The target is a STAS domain-containing protein from Alphaproteobacteria.

Target sequence: MSVRLNGNVIVLEGPCRVEDAEPLLGWLQADGSRVVELTAVEHLHTAVVQVLMALRPGIRGTGNDAFVRDWIVPALTTPEPADTMTQEG

Starting minibinder: SLAAIAALRNMVRVYRINARGPEHGYEIPKEVLDKAEEVRKALRNGTVTKRLAKEFVRVVREYHGGYLSRLLDAYDREIDKLPD

In silico complex, binder last:
Amino acid sequence: MSVRLNGNVIVLEGPCRVEDAEPLLGWLQADGSRVVELTAVEHLHTAVVQVLMALRPGIRGTGNDAFVRDWIVPALTTPEPADTMTQEG
Amino acid sequence: SLAAIAALRNMVRVYRINARGPEHGYEIPKEVLDKAEEVRKALRNGTVTKRLAKEFVRVVREYHGGYLSRLLDAYDREIDKLPD
């Protein structure tokens, strides 16, 4: 199972596929204080990323994959890339 | 509506990011990427219309085969608030 609820933590692990998007959405909508744990994640389908981007829950961990760590997690931990709006110039 | 604009911006951002991945880039249909670029330009120029936004949602819904329906239904409701 690539998505599961453990108390107030939603754990994503391994390959998170398109069908994981709706359970994830349901759990985040039910309790907006829930945190999403990514430490064991290997892959995030774009549908899962769409849910995370829309709800922007607290994120814990960065995953095992360089693309998730370097591109997806930073996008989820800020409202948008801030290099044009918050950069002191 | 600010909520509708935020929804469109979020959807576009996901496809722009995921297109950078080697596996994800070829997985995303050209039709989805082209529509996302059209929406991105409209967002930048302040010219987004309800009609364009609904077309984007429809293309995204087709791509995901119903697995994102609840989120897209919520987006559709916010998009209905846009002037057209």

All structures were computed, and each outcome reflects a prediction model's rating of the interface, not a measurement.

## Variant 1

V14->H/N18->I, in the binder's first helix, scored below the starting design. Histidine kept valine's contacts with target V49, Q50 and M53 and hydrogen-bonded to the backbone of target T46, while isoleucine, like asparagine, lay against T46. Binder M11 lost its hold on target Q50, perhaps displaced by the bulkier histidine, though neither mutation was tested alone.

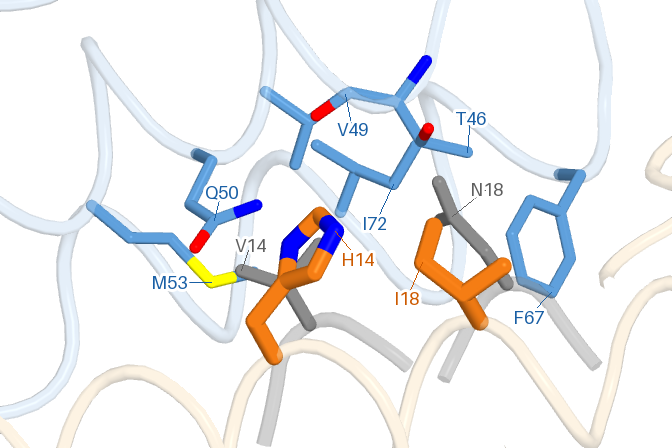
V14->H/N18->I near target T46, V49, Q50 and M53, with old side chains in gray, new ones in orange and target residues in blue. Dashes in these pictures mark polar contacts in a single prediction; some don't hold up in repeat predictions, and the text doesn't count them.

## Variant 2

V14->N scored level with the starting design. Asparagine preserved valine's packing and added hydrogen bonds to target Q50 and the T46 backbone. These may have offset the lost bond between the binder's M11 backbone and target Q50.

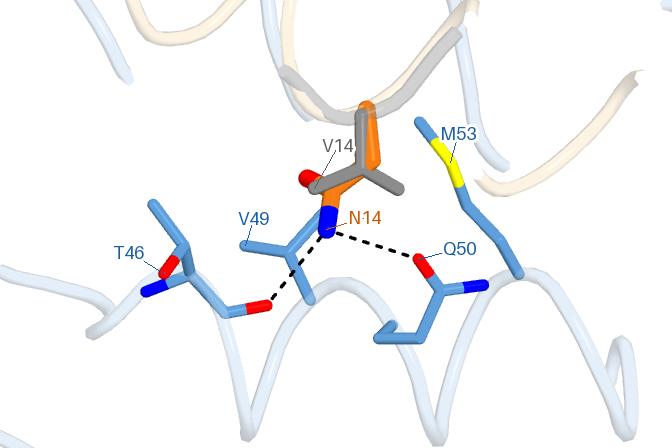
V14->N among target T46, V49, Q50 and M53.

## Variant 3

H24->M/K41->R outperformed the starting design in silico and became the best design so far. In the loop after helix 1, methionine still rested on target H43 and F67 but gave up histidine's hydrogen bond to H43. Position 41, in helix 2, had no stable target contact before or after. Binder H64 gained a hydrogen bond to the target's A47 backbone, a possible indirect benefit.

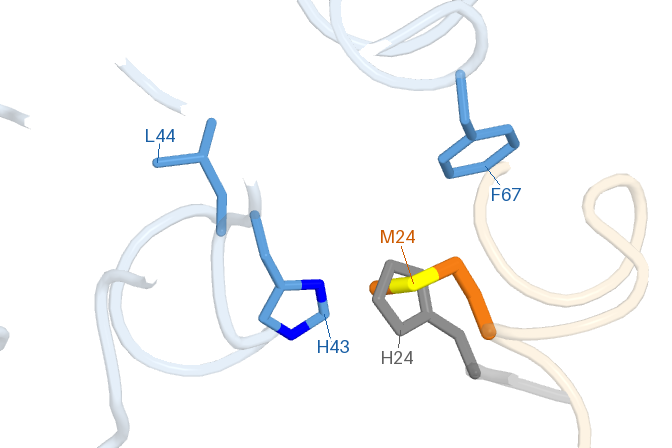
H24->M beside target H43, L44 and F67.

## Variant 4

N10->P/V14->T/Y15->F, all in helix 1, scored below the best design so far. Proline retained the contact with target M53, and phenylalanine settled against target T46, which tyrosine had only grazed. Threonine, however, lost valine's contacts with target T46 and M53, suggesting looser packing along the helix.

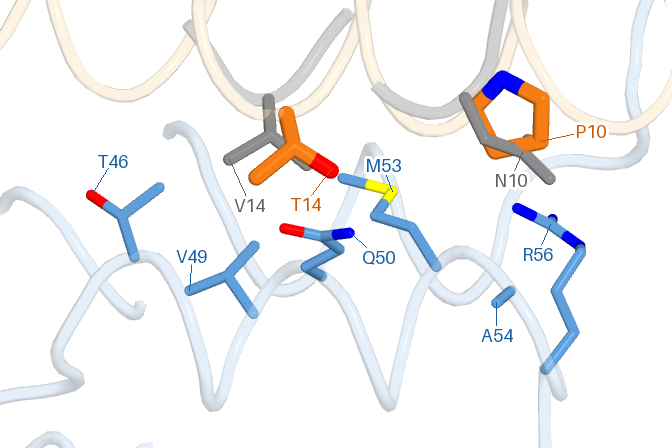
V14->T and N10->P facing target T46, V49, Q50 and M53.

## Variant 5

N10->R/R13->Y/Y63->H underperformed the best design so far in silico. The salt bridge to target E80 passed from binder position 13 to position 10, as did an unfavorable proximity to the positive target R56. In helix 3, histidine lost tyrosine's hydrogen bond to target T46. That loss may have mattered, but the mutations were not separated.

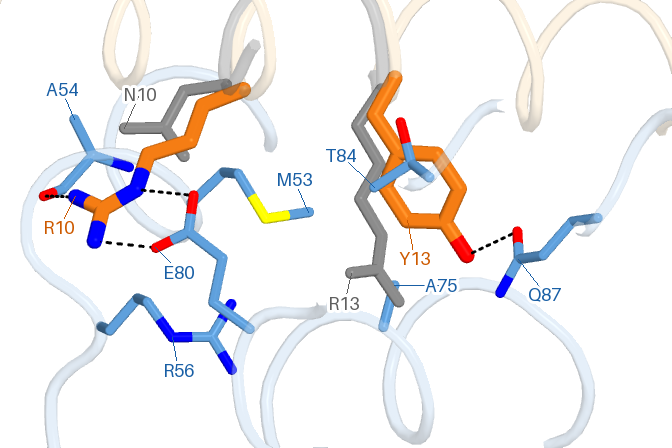
R13->Y and N10->R near target M53, R56, A75 and E80.

## Variant 6

I28->H/L68->R/R70->G scored below the best design so far. Two hydrophobic loop residues lost their packing: binder I28 against target T46, and binder L68 against target A47 and Q50. In helix 4, glycine offered only a backbone hydrogen bond to target E22, where arginine had formed a salt bridge. Any of these losses could have contributed.

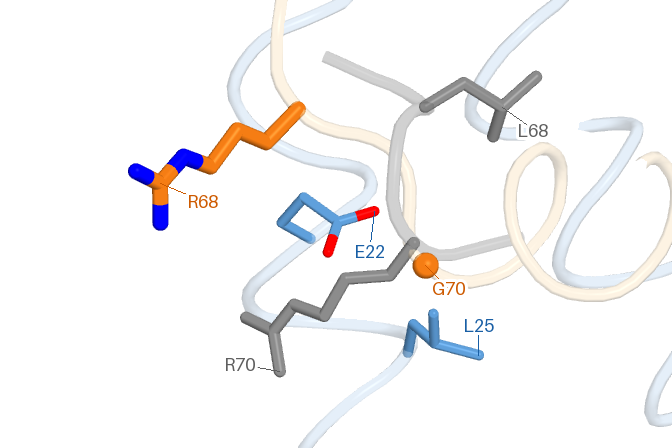
L68->R and R70->G near target E22 and L25, with the old binder superimposed on the new pose.

## Variant 7

On its own, V14->T underperformed the best design so far in silico. Contacts with target T46 and M53 again disappeared. Threonine replaces one of valine's methyl groups with a hydroxyl, but polarity alone seems an insufficient explanation, since asparagine had been tolerated. Asparagine still reached target M53, which may be the relevant difference.

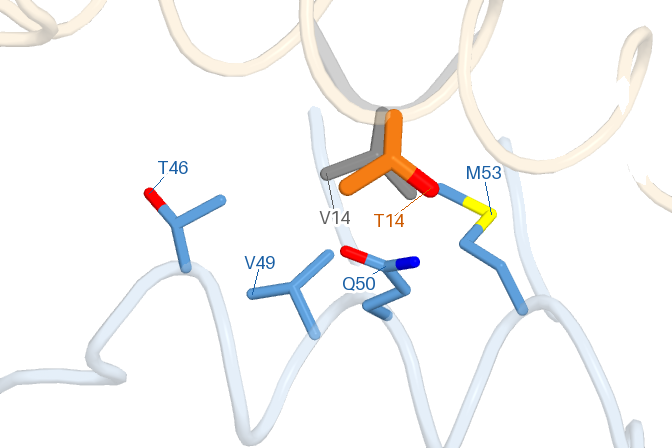
V14->T among target T46, V49, Q50 and M53.

## Variant 8

M11->D/R13->H/N18->S scored far below the best design so far. The original helix 1 residues had touched target Q50, M53 and T46, respectively, and binder R13 had paired with target E80. The variant could not be placed reliably on the target, so its contacts are unknown. Replacing hydrophobic methionine with charged aspartate is one plausible cause.

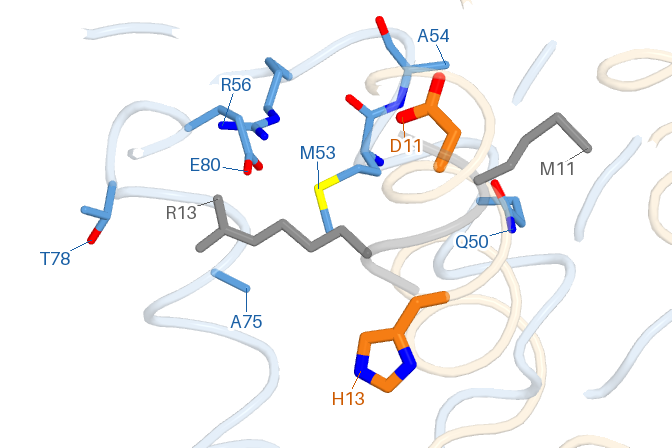
R13->H and M11->D near target Q50, M53 and E80, with the variant superimposed on the earlier design's pose.

## Variant 9

N10->P alone scored below the best design so far. Both residues touched target M53, so the contacts offer no explanation. Proline lacks the backbone amide hydrogen used in helical bonding and may have strained helix 1.

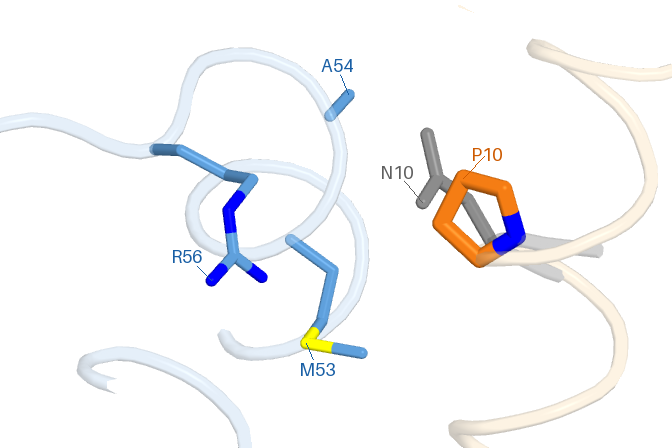
N10->P beside target M53, A54 and R56.

## Variant 10

N18->T scored above the best design so far and was carried forward. Threonine lay against target T46, as asparagine had, while binder R20 and P22 gained contact with target F67. This packing on an aromatic ring may have outweighed the hydrogen bonds that binder H64 lost to target T46 and A47.

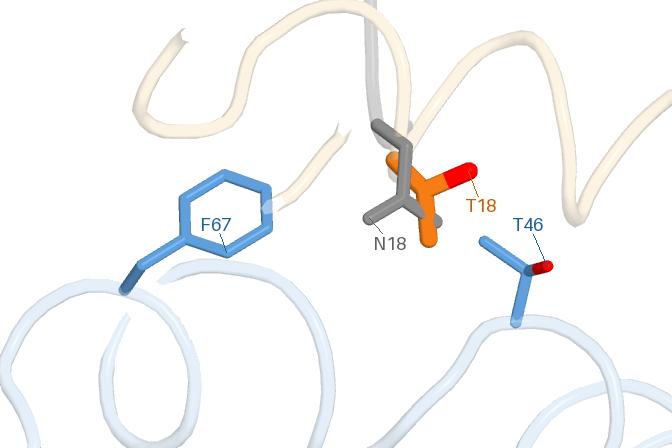
N18->T with target T46 and F67.

## Variant 11

H64->Y, in helix 3, underperformed the best design so far by a wide margin in silico. The larger ring met target H45 instead of A47. Backbone hydrogen bonds from binder M11 to target Q50 and from binder S69 to target E22 also vanished, suggesting that this design accommodated tyrosine poorly.

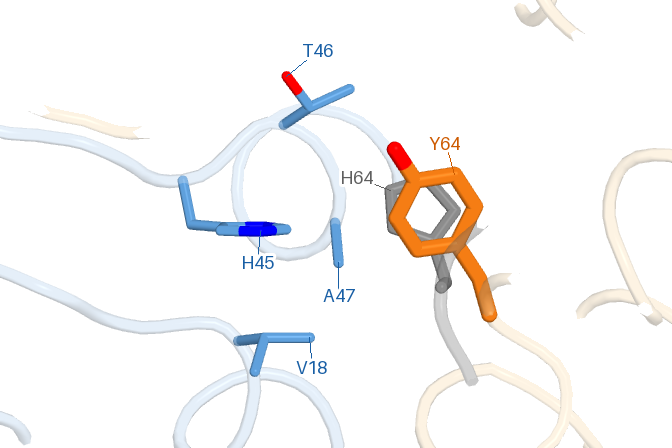
H64->Y near target V18, H45, T46 and A47.

## Variant 12

N10->P/V14->T/H64->Y scored far below the best design so far. Tyrosine again traded target A47 for H45, and threonine again missed target M53, although proline added a contact with target A54. Each mutation had been unfavorable alone, and combining them brought no rescue.

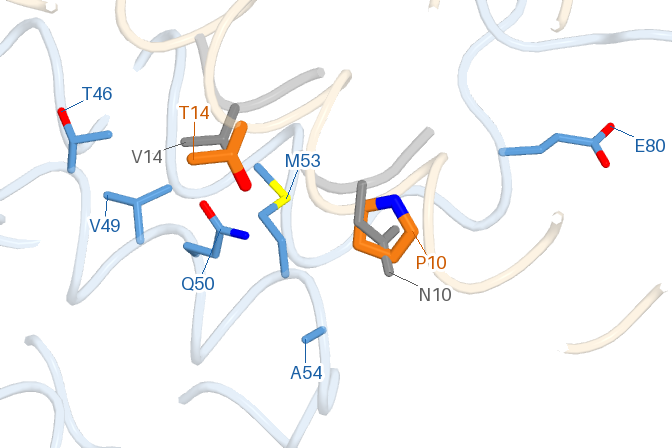
V14->T and N10->P opposite target V49, Q50, M53 and A54.

## Variant 13

A6->R/M24->H/H64->Y outperformed the best design so far in silico, and all three mutations were kept. This time tyrosine nestled against target V18, H45, A47 and Q50 and hydrogen-bonded to Q50. Binder M24 had by now lost its stable contacts, whereas the restored histidine touched target F67 and made a backbone hydrogen bond to target H43. Position 6, in helix 1, made no lasting contact with either side chain. The contrast with variant 11 suggests that one or both accompanying mutations let tyrosine fit differently.

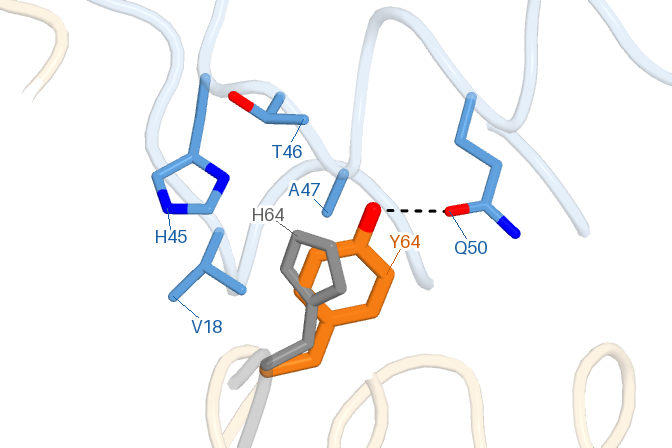
H64->Y among target V18, H45, A47 and Q50.

## Variant 14

A7->M scored about the same as the best design so far and was not retained. Neither side chain engaged the target consistently, so this part of helix 1 probably lay outside the interface.

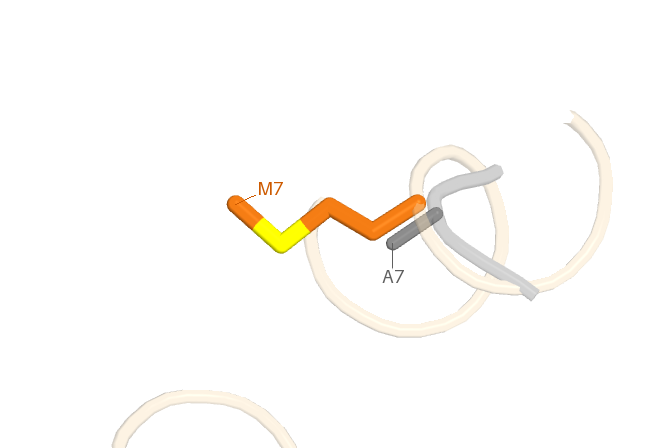
A7->M, with no target residue near enough to be drawn.

## Variant 15

V14->T/I17->V/L68->V scored below the best design so far. Valine at position 17 kept isoleucine's contacts with target W71, I72 and A75, but the shorter side chain at position 68 no longer reached target A47 or V51. Threonine once more lost target M53 and, given variant 7, could have been enough to cause the decline.

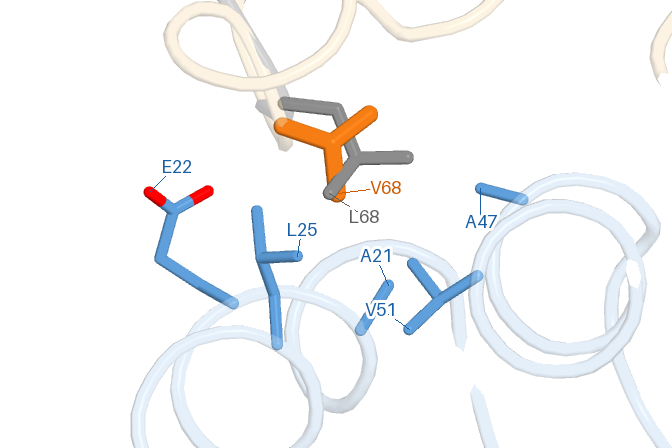
L68->V near target A21, E22, L25, A47 and V51.

## Variant 16

Y15->F scored on a par with the best design so far and was set aside. Both rings rested on target T46, suggesting that the hydroxyl added little in this design.

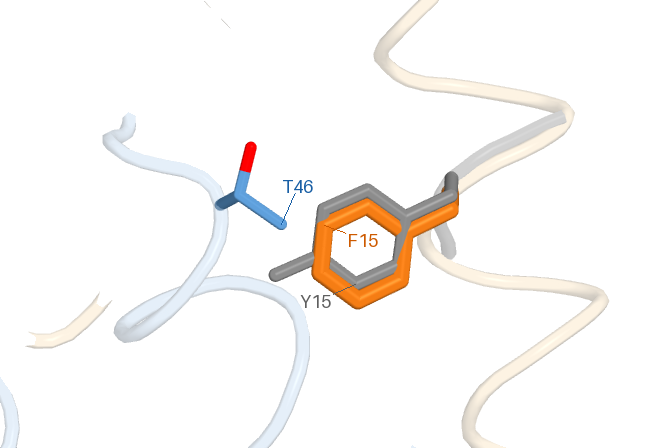
Y15->F beside target T46.

## Variant 17

T18->A/L68->H/Y75->T scored above the best design so far and was adopted. Alanine only brushed target T46, histidine gave up leucine's packing against target A21, L25, A47 and V51, and threonine in helix 4 lost tyrosine's faint contacts with target Q50 and A54. These local losses do not explain the gain. Elsewhere, binder M11 regained target Q50, binder V14 reached target T46, and binder Y15 hydrogen-bonded to that same threonine, so helix 1 may have seated better.

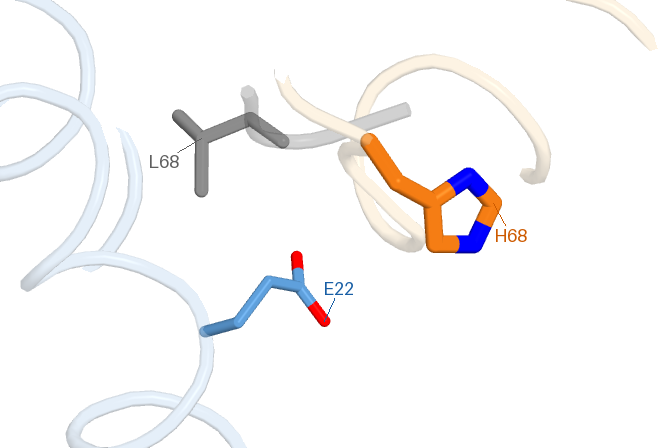
L68->H near target E22, with the old binder superimposed on the new pose.

## What the predictions favor

Variant 17 was the best design overall and scored far above the start. It carried A6->R/N18->A/K41->R/H64->Y/L68->H/Y75->T, with position 24 back at histidine, and its interface was predicted with confidence.

Final sequence: SLAAIRALRNMVRVYRIAARGPEHGYEIPKEVLDKAEEVRRALRNGTVTKRLAKEFVRVVREYYGGYHSRLLDATDREIDKLPD

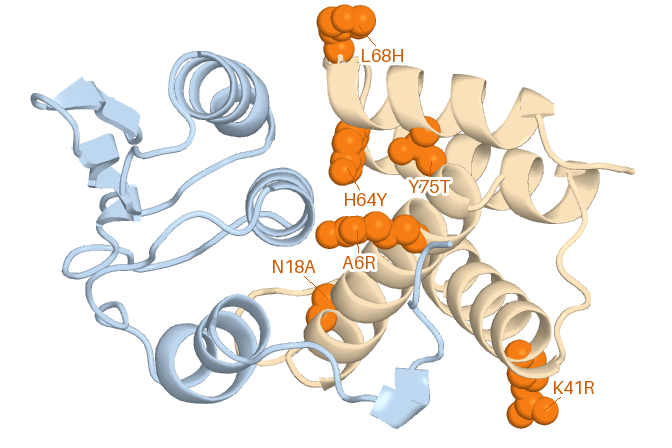
The final complex, with the target in pale blue, the binder in pale orange and side chains that differ from the start as orange spheres.

The predictions favor an unbroken first helix laid across target T46, V49, Q50 and M53. Binder position 14 suits a compact side chain that reaches target M53, such as valine or asparagine, flanked by methionine at 11 and an aromatic ring at 15. At position 18, threonine was preferred to asparagine, and alanine appeared in the best combination. Binder I17, R20, H24 and Y26 cover the target's aromatic patch at F67 and W71, although their individual contributions were not isolated.

Across the interface, binder Y63, Y64 and Y67 present aromatic rings to the surface around target V18, H45 and A47, with Y64 favored only in a design that let it reach beyond target H45. Binder R70 supplies a positive charge opposite target E22, and binder L71 a hydrophobic side chain against target V51 and A54.

The predictions argue against proline at binder position 10 and threonine at 14. Aspartate at 11 and removal of the arginines at 13 or 70 also call for caution, though these were seen only in unfavorable combinations.